The target is a TlpA family protein disulfide reductase from Gammaproteobacteria.

Target sequence: MFKTSIIAFFLVFTTMLSNAIAEDDAKAIDLTPYKGKVVLVDFWASWCPPCRESFPWLNKTHSAKSGSDLVILGVNVDENKEDAEQFLKENKAHFKIIFDTKGQHATYYKLPGMPTTLIFDRDGKLVHQHAGFKTSEINEYEATIDKILAQ

Starting binder sequence: QVDVDDPKLREAVRELRVGEGAVVRLKDGRHYYVFVEPSADGTRRVLRVWDARDQTEVLAEIEYDPDDQ

Predicted structure:
């Protein structure tokens, strides 16, 4: 009777601790280095086919906006960093990559899917969010960036 | 099992054109790859659903008429 109560309490306690630790680890991306810049954050994974389709456009945008206030951050959510590194060998990024291997940033922003784009203004305020990437919408994406840059 | 009535799958049916795909997070908290193809006779559309992290097997197919959406 005493032994059974100890085992049951231990199992419940372990489960509760694991869940609490995981939720407490969620955190925002640190945008303080980019104060005064418009920051486009692209969340991506190696297992995400439409994320691969967005990389040529992200590279072109990075190059075309060189010298503007735009900063592009690619935030990778692969749990296995080697999978992300293999993807990057095949799909070069000309923009900065951040590895969110523990999913802390993805959890904080509660992403609805992949890819997800967040755009922060010069004060670090989230001013635009969309999920997905469609080549048919590239002009709309660029118009949104230009509008935010003009503010 | 994939809930074919999940709001994210219904949204995908409304918003994706033939040849378009997305990765969506369903109510179960898991990521799914979805992709729209024409039906075999070309008169309807099919949304195919995979586990995003293991795309070896189609988990669900939702056939629909684009005019009813």

Everything said here about structure and binding came from computational prediction, not from measurement.

## Mutant 1: E15W and R53I

Swapping E15W and R53I into the starting binder, the first parent, was predicted to be deleterious. In the parent, helix residue E15 made a backbone hydrogen bond to target K134, while loop residue R53 lay against target W47 and formed a salt bridge with target E79. Isoleucine cannot form that bridge, but the mutant could not be placed reliably, and neither swap could be singled out.

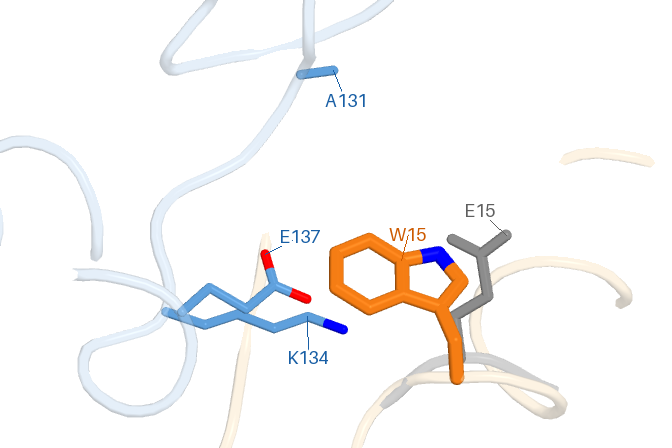
E15W overlaid on the parent's pose near target A131, K134 and E137, with the old side chain gray, the new one orange and target residues blue. Dashes in these pictures mark polar contacts in a single prediction; the text follows the consensus of the predictions, so the two can differ.

## Mutant 2: K8R and Q55G

K8R with Q55G came out behind in the prediction. Binder K8, in the first helix, had only grazed target P112. Binder Q55, in a loop, had hydrogen-bonded to the backbone of target W47 and rested on target P49. Glycine removes that side chain and loosens a loop, either of which may have left the binding mode uncertain.

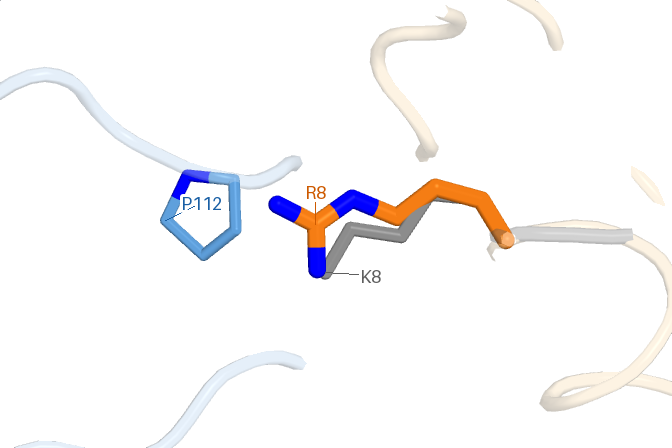
K8R overlaid on the parent's pose beside target P112.

## Mutant 3: R17Y and Q55M

The pair R17Y and Q55M was expected to reduce affinity. Binder loop residue R17 had made only marginal contact with target S136. Methionine is about as long as glutamine but lacks its hydrogen-bonding amide. No dependable complex emerged to show which change mattered.

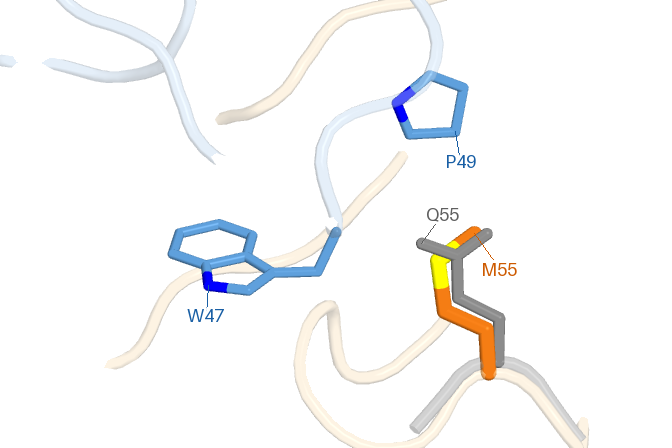
Q55M overlaid on the parent's pose near target W47 and P49.

## Mutant 4: Y33H and Q55Y

Combining Y33H and Q55Y was predicted to be deleterious. Binder Y33, on the second strand, had covered target P49 and P50, and aromatic faces pair well with proline rings. A smaller, more polar ring here and a bulkier neighbor at 55 may have disturbed that fit, though the mutant's position remained unresolved.

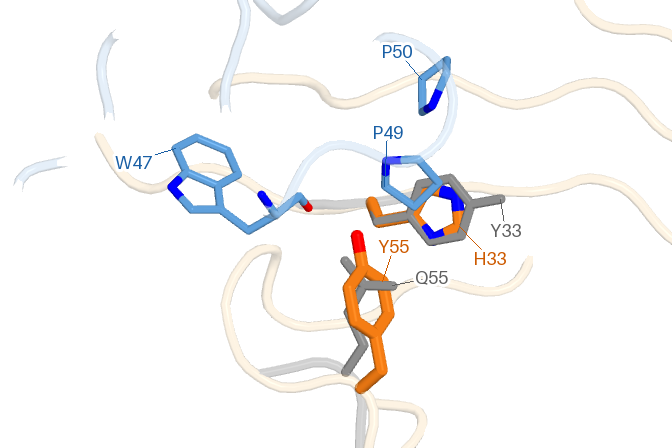
Q55Y and Y33H overlaid on the parent's pose near target W47, P49 and P50.

## Mutant 5: E20R and A52P

The mutant carrying E20R and A52P came out behind in the prediction. Binder E20, on the first strand, had lain along target K134, formed a salt bridge with it and hydrogen-bonded to target S136. Arginine would put like charges together, while proline would constrain the loop where binder A52 met target W47. Either could explain why no convincing pose was found.

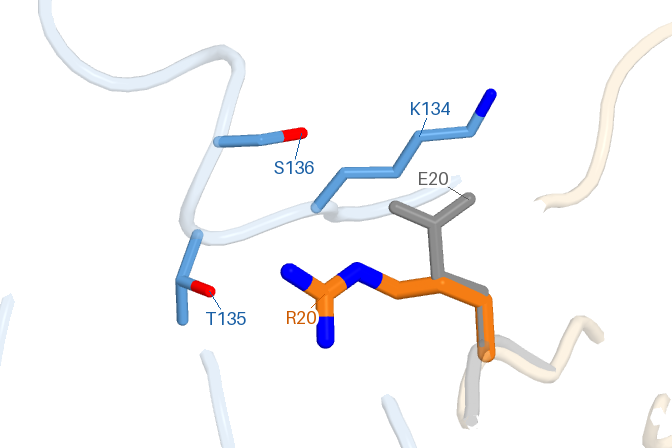
E20R overlaid on the parent's pose near target K134, T135 and S136.

## Mutant 6: Y33R and Q55V

Y33R together with Q55V was expected to reduce affinity. The binder gave up both the ring over target P49 and P50 and the amide that reached the backbone of target W47. With no reliable placement, the cost could not be divided between them.

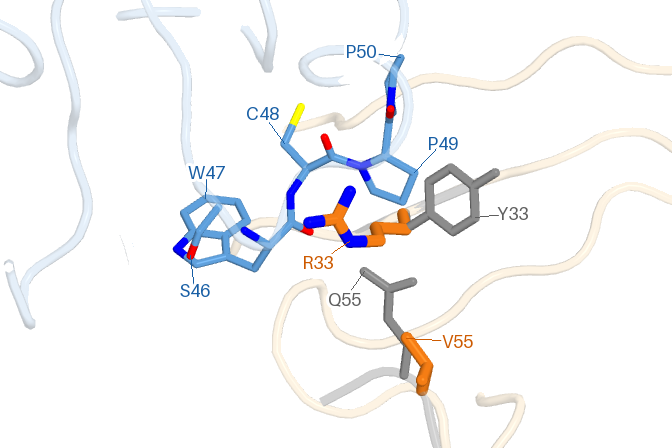
Q55V and Y33R overlaid on the parent's pose near target S46, W47, C48, P49 and P50.

## Mutant 7: K8R and V18N

K8R paired with V18N was predicted to be beneficial, and this mutant became the parent. Binder R8 settled against target P112, which lysine had only brushed, perhaps because the flat guanidinium offers more surface. Binder loop position 18 had no persistent target contact before or after, although an indirect contribution could not be excluded.

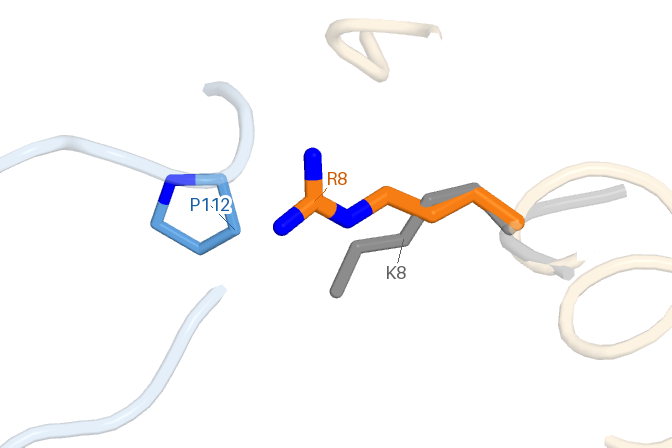
K8R beside target P112.

## Mutant 8: Y33F

Y33F alone came out behind in the prediction. The binder's phenylalanine sat on target P49 and P50 just as tyrosine had. The hydroxyl apparently mattered, but the contacts did not reveal why.

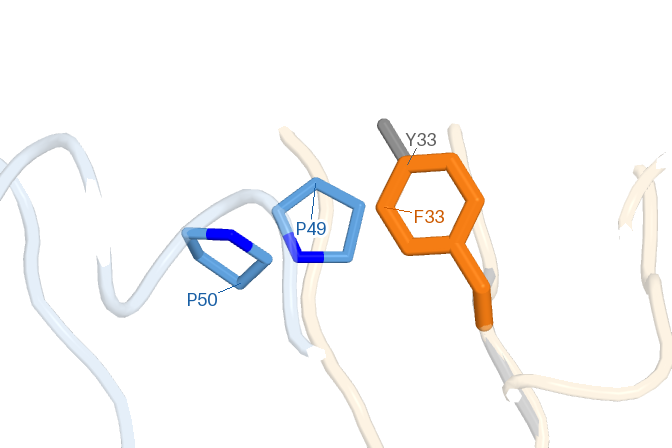
Y33F near target P49 and P50, with the parent overlaid on the mutant's pose.

## Mutant 9: H31I

The single swap H31I was expected to reduce affinity sharply. Binder H31, on the second strand, had leaned on target W47, whereas the mutant had no trustworthy pose. Hydrophobicity alone was evidently insufficient, and a flat ring probably suits this site better than a branched aliphatic group.

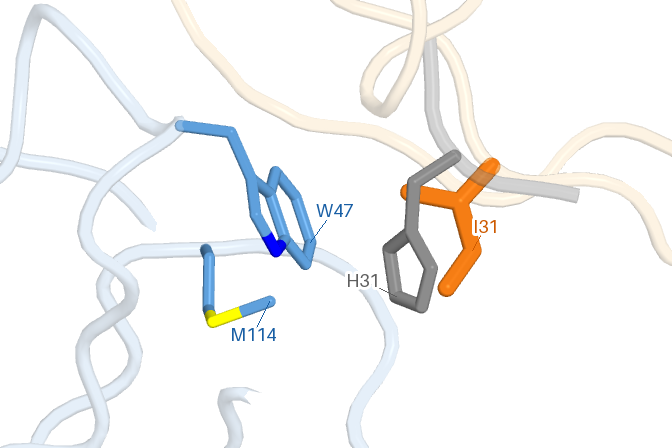
H31I near target W47 and M114.

## Mutant 10: Y33S and R53K

Y33S with R53K fell far behind in the prediction. Serine is too small to replace the binder's ring over target P49 and P50, and lysine, though still positive, has a shorter reach than arginine toward target E79. The complex was too uncertain to separate these effects.

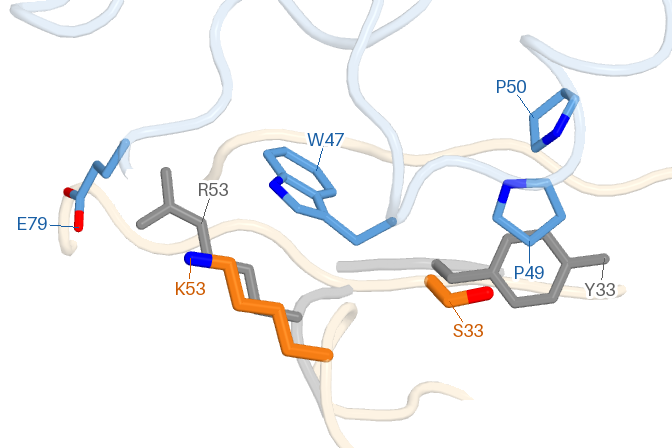
R53K and Y33S near target W47, P49, P50 and E79.

## Mutant 11: E15K and R53K

The combination of E15K and R53K was predicted to be neutral, so the parent stayed. Binder K15 kept the backbone hydrogen bond to target K134 despite the charge reversal. Binder K53 still lay against target W47 but lost the salt bridge to target E79. That bridge therefore seemed dispensable here, and Y33S became the likelier cause of the previous result.

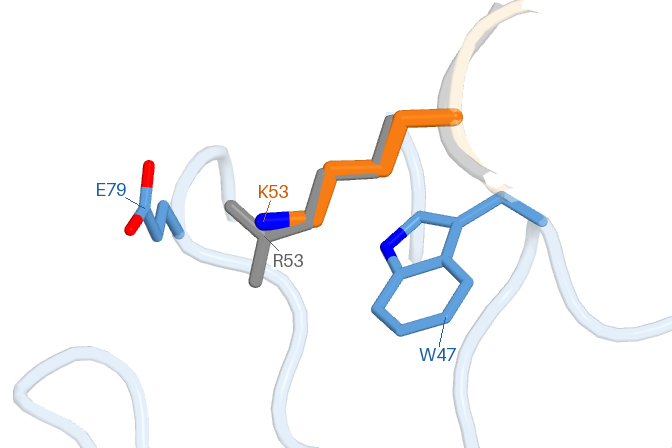
R53K near target W47 and E79.

## Mutant 12: R53I

On its own, R53I was predicted to be strongly deleterious, and no reliable complex formed in the model. Since lysine had been tolerated without bridging to target E79, the missing bridge was an unlikely full explanation. Short, branched isoleucine may have fitted poorly in the binder's loop or against target W47.

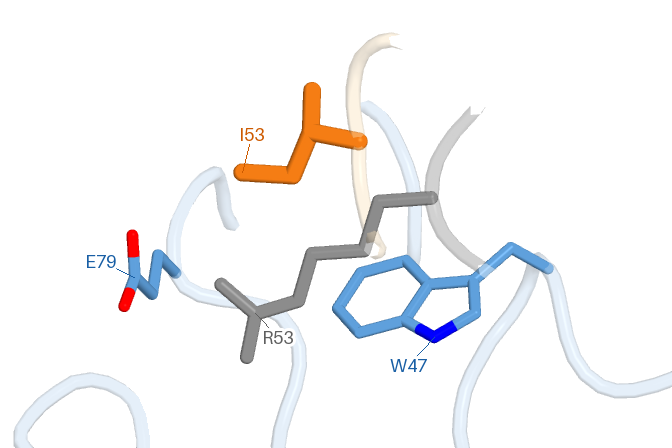
R53I near target W47 and E79.

## Mutant 13: E15W and H31W

E15W with H31W was expected to enhance affinity, and both swaps were carried forward. Binder W15 kept the backbone bond to target K134, spread over target G132, K134 and E137, and added a hydrogen bond to E137. Binder W31 retained contact with target W47 and also reached target L111, G113 and M114. Both large rings plausibly buried more surface, but their shares were unknown. In hindsight, R53I was the more likely problem in mutant 1.

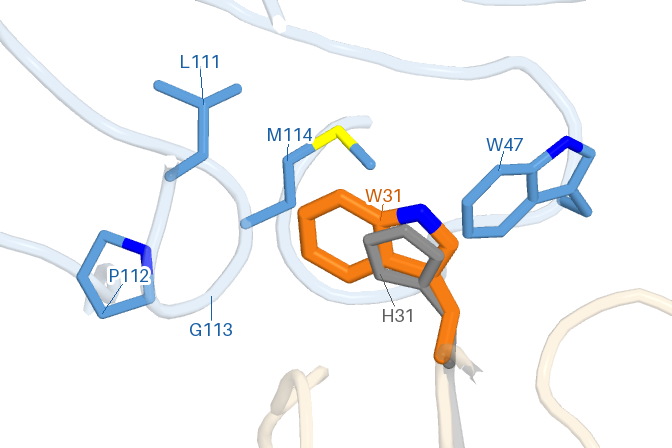
H31W near target W47, L111, P112, G113 and M114.

## Mutant 14: G21H

G21H came out far ahead in the prediction and gave the next parent. Binder G21, on the first strand, had hardly reached target P50. Histidine lay against target P49, P50 and E53 and hydrogen-bonded to E53, while binder Y33 gave up its contact with P50. The ring appeared to fill unused space, matching both the prolines and the acid beside them.

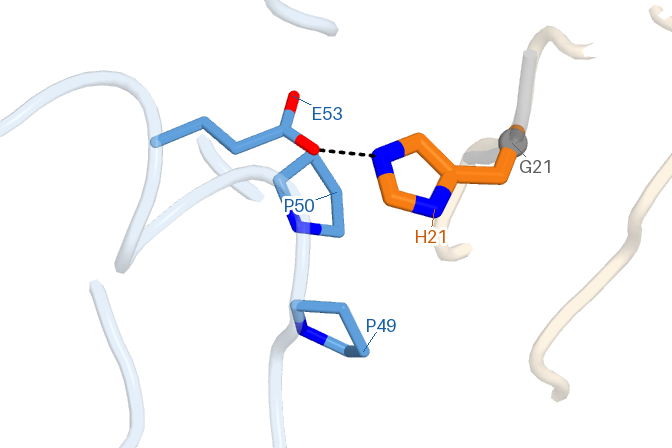
G21H near target P49, P50 and E53.

## Mutant 15: W15Y and R53M

Together, W15Y and R53M were predicted to be neutral and were not kept. Binder Y15 lost contact with target G132 but preserved the packing and hydrogen bonds with target K134 and E137. Binder M53 stayed on target W47 without a salt bridge, supporting the inference that a long, flexible chain mattered more there than charge.

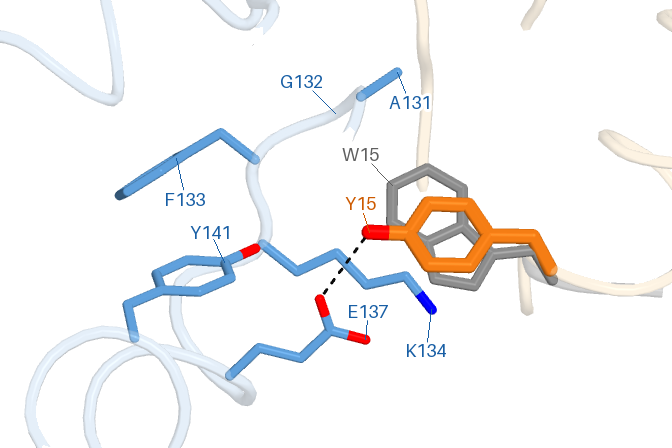
W15Y near target A131, G132, F133, K134, E137 and Y141.

## Mutant 16: Q55M

Q55M alone was expected to leave affinity about unchanged, and the parent was retained. Binder Q55 had hydrogen-bonded to the backbone of target W47, whereas methionine made no lasting target contact. That bond seemed to contribute little in this parent, although it might have mattered more in the starting design.

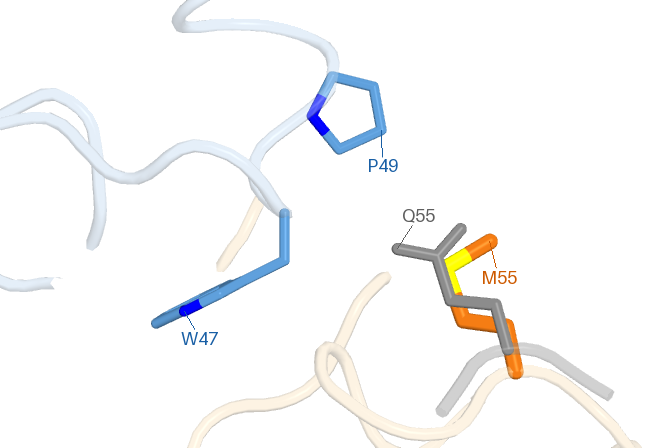
Q55M near target W47 and P49.

## Mutant 17: H21E

H21E was predicted to be deleterious. Binder E21 still touched target P50 but lost both the contact with target P49 and the hydrogen bond to target E53. It also placed a negative charge near E53, so repulsion probably compounded the loss of the ring.

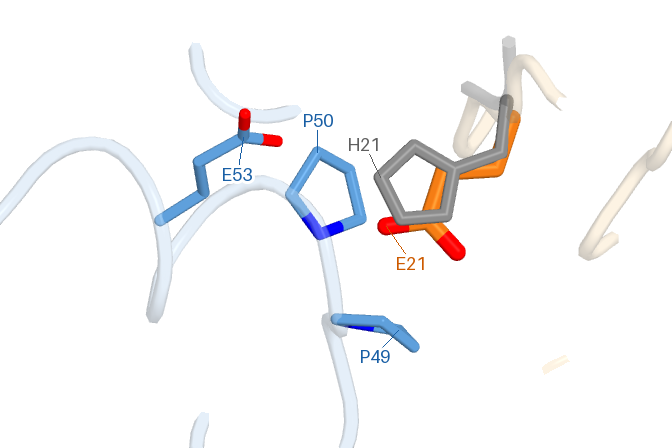
H21E near target P49, P50 and E53.

## Mutant 18: E20Q and R53K

E20Q combined with R53K was expected to reduce affinity greatly. Binder Q20 and K53 remained against target K134 and W47, respectively, but the salt bridges to target K134 and E79 both vanished, as did the hydrogen bond from binder W15 to target E137. Because R53K had been tolerated in mutant 11, E20Q was the stronger suspect, though losing both bridges at once may have been what counted.

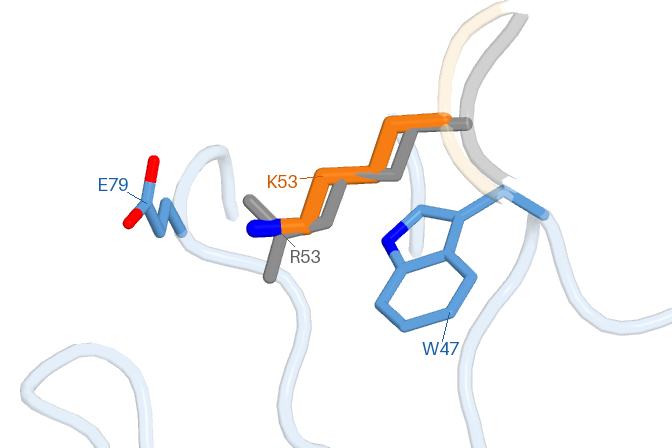
R53K near target W47 and E79.

## The final design and the target's preferences

The best design was mutant 14, carrying K8R, E15W, V18N, G21H and H31W. It came out far ahead of the start in the prediction, with a confidently modelled interface.

Final binder sequence: QVDVDDPRLREAVRWLRNGEHAVVRLKDGRWYYVFVEPSADGTRRVLRVWDARDQTEVLAEIEYDPDDQ

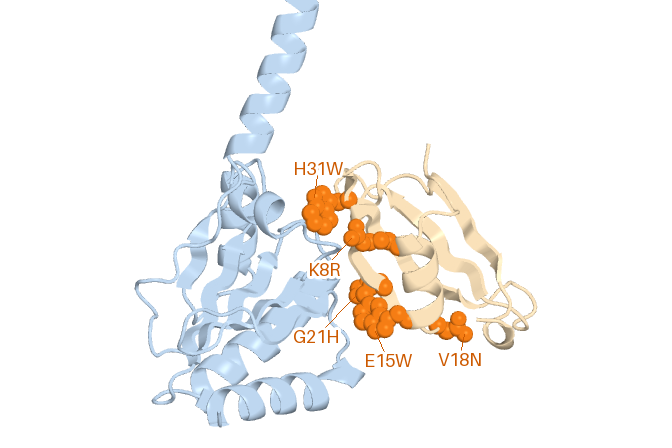
The whole final complex, with the target pale blue, the binder pale orange and side chains that differ from the start as orange spheres.

The predictions favored rings arranged around a binder strand that was never swapped at V23 or R25. These two made backbone hydrogen bonds to target M114 and P112, respectively, and V23 also packed against target C48, P50 and M114. The clearest single gain was binder H21, a ring able to hydrogen-bond beside the target's P49, P50 and E53. Also favored were tryptophan at binder 31, between target W47 and M114, tryptophan or tyrosine at binder 15, against target K134 and E137, and tyrosine at binder 33, over target P49.

Around these, the models preferred an acid at binder 20 facing target K134, a long, flexible chain at binder 53 along target W47, and possibly arginine at binder 8 against target P112. Binder 55 tolerated methionine once the interface had grown. The predictions argued against isoleucine at binder 31 or 53, an acid at 21, replacing Y33 even with phenylalanine, and, less certainly, removing the negative charge at 20.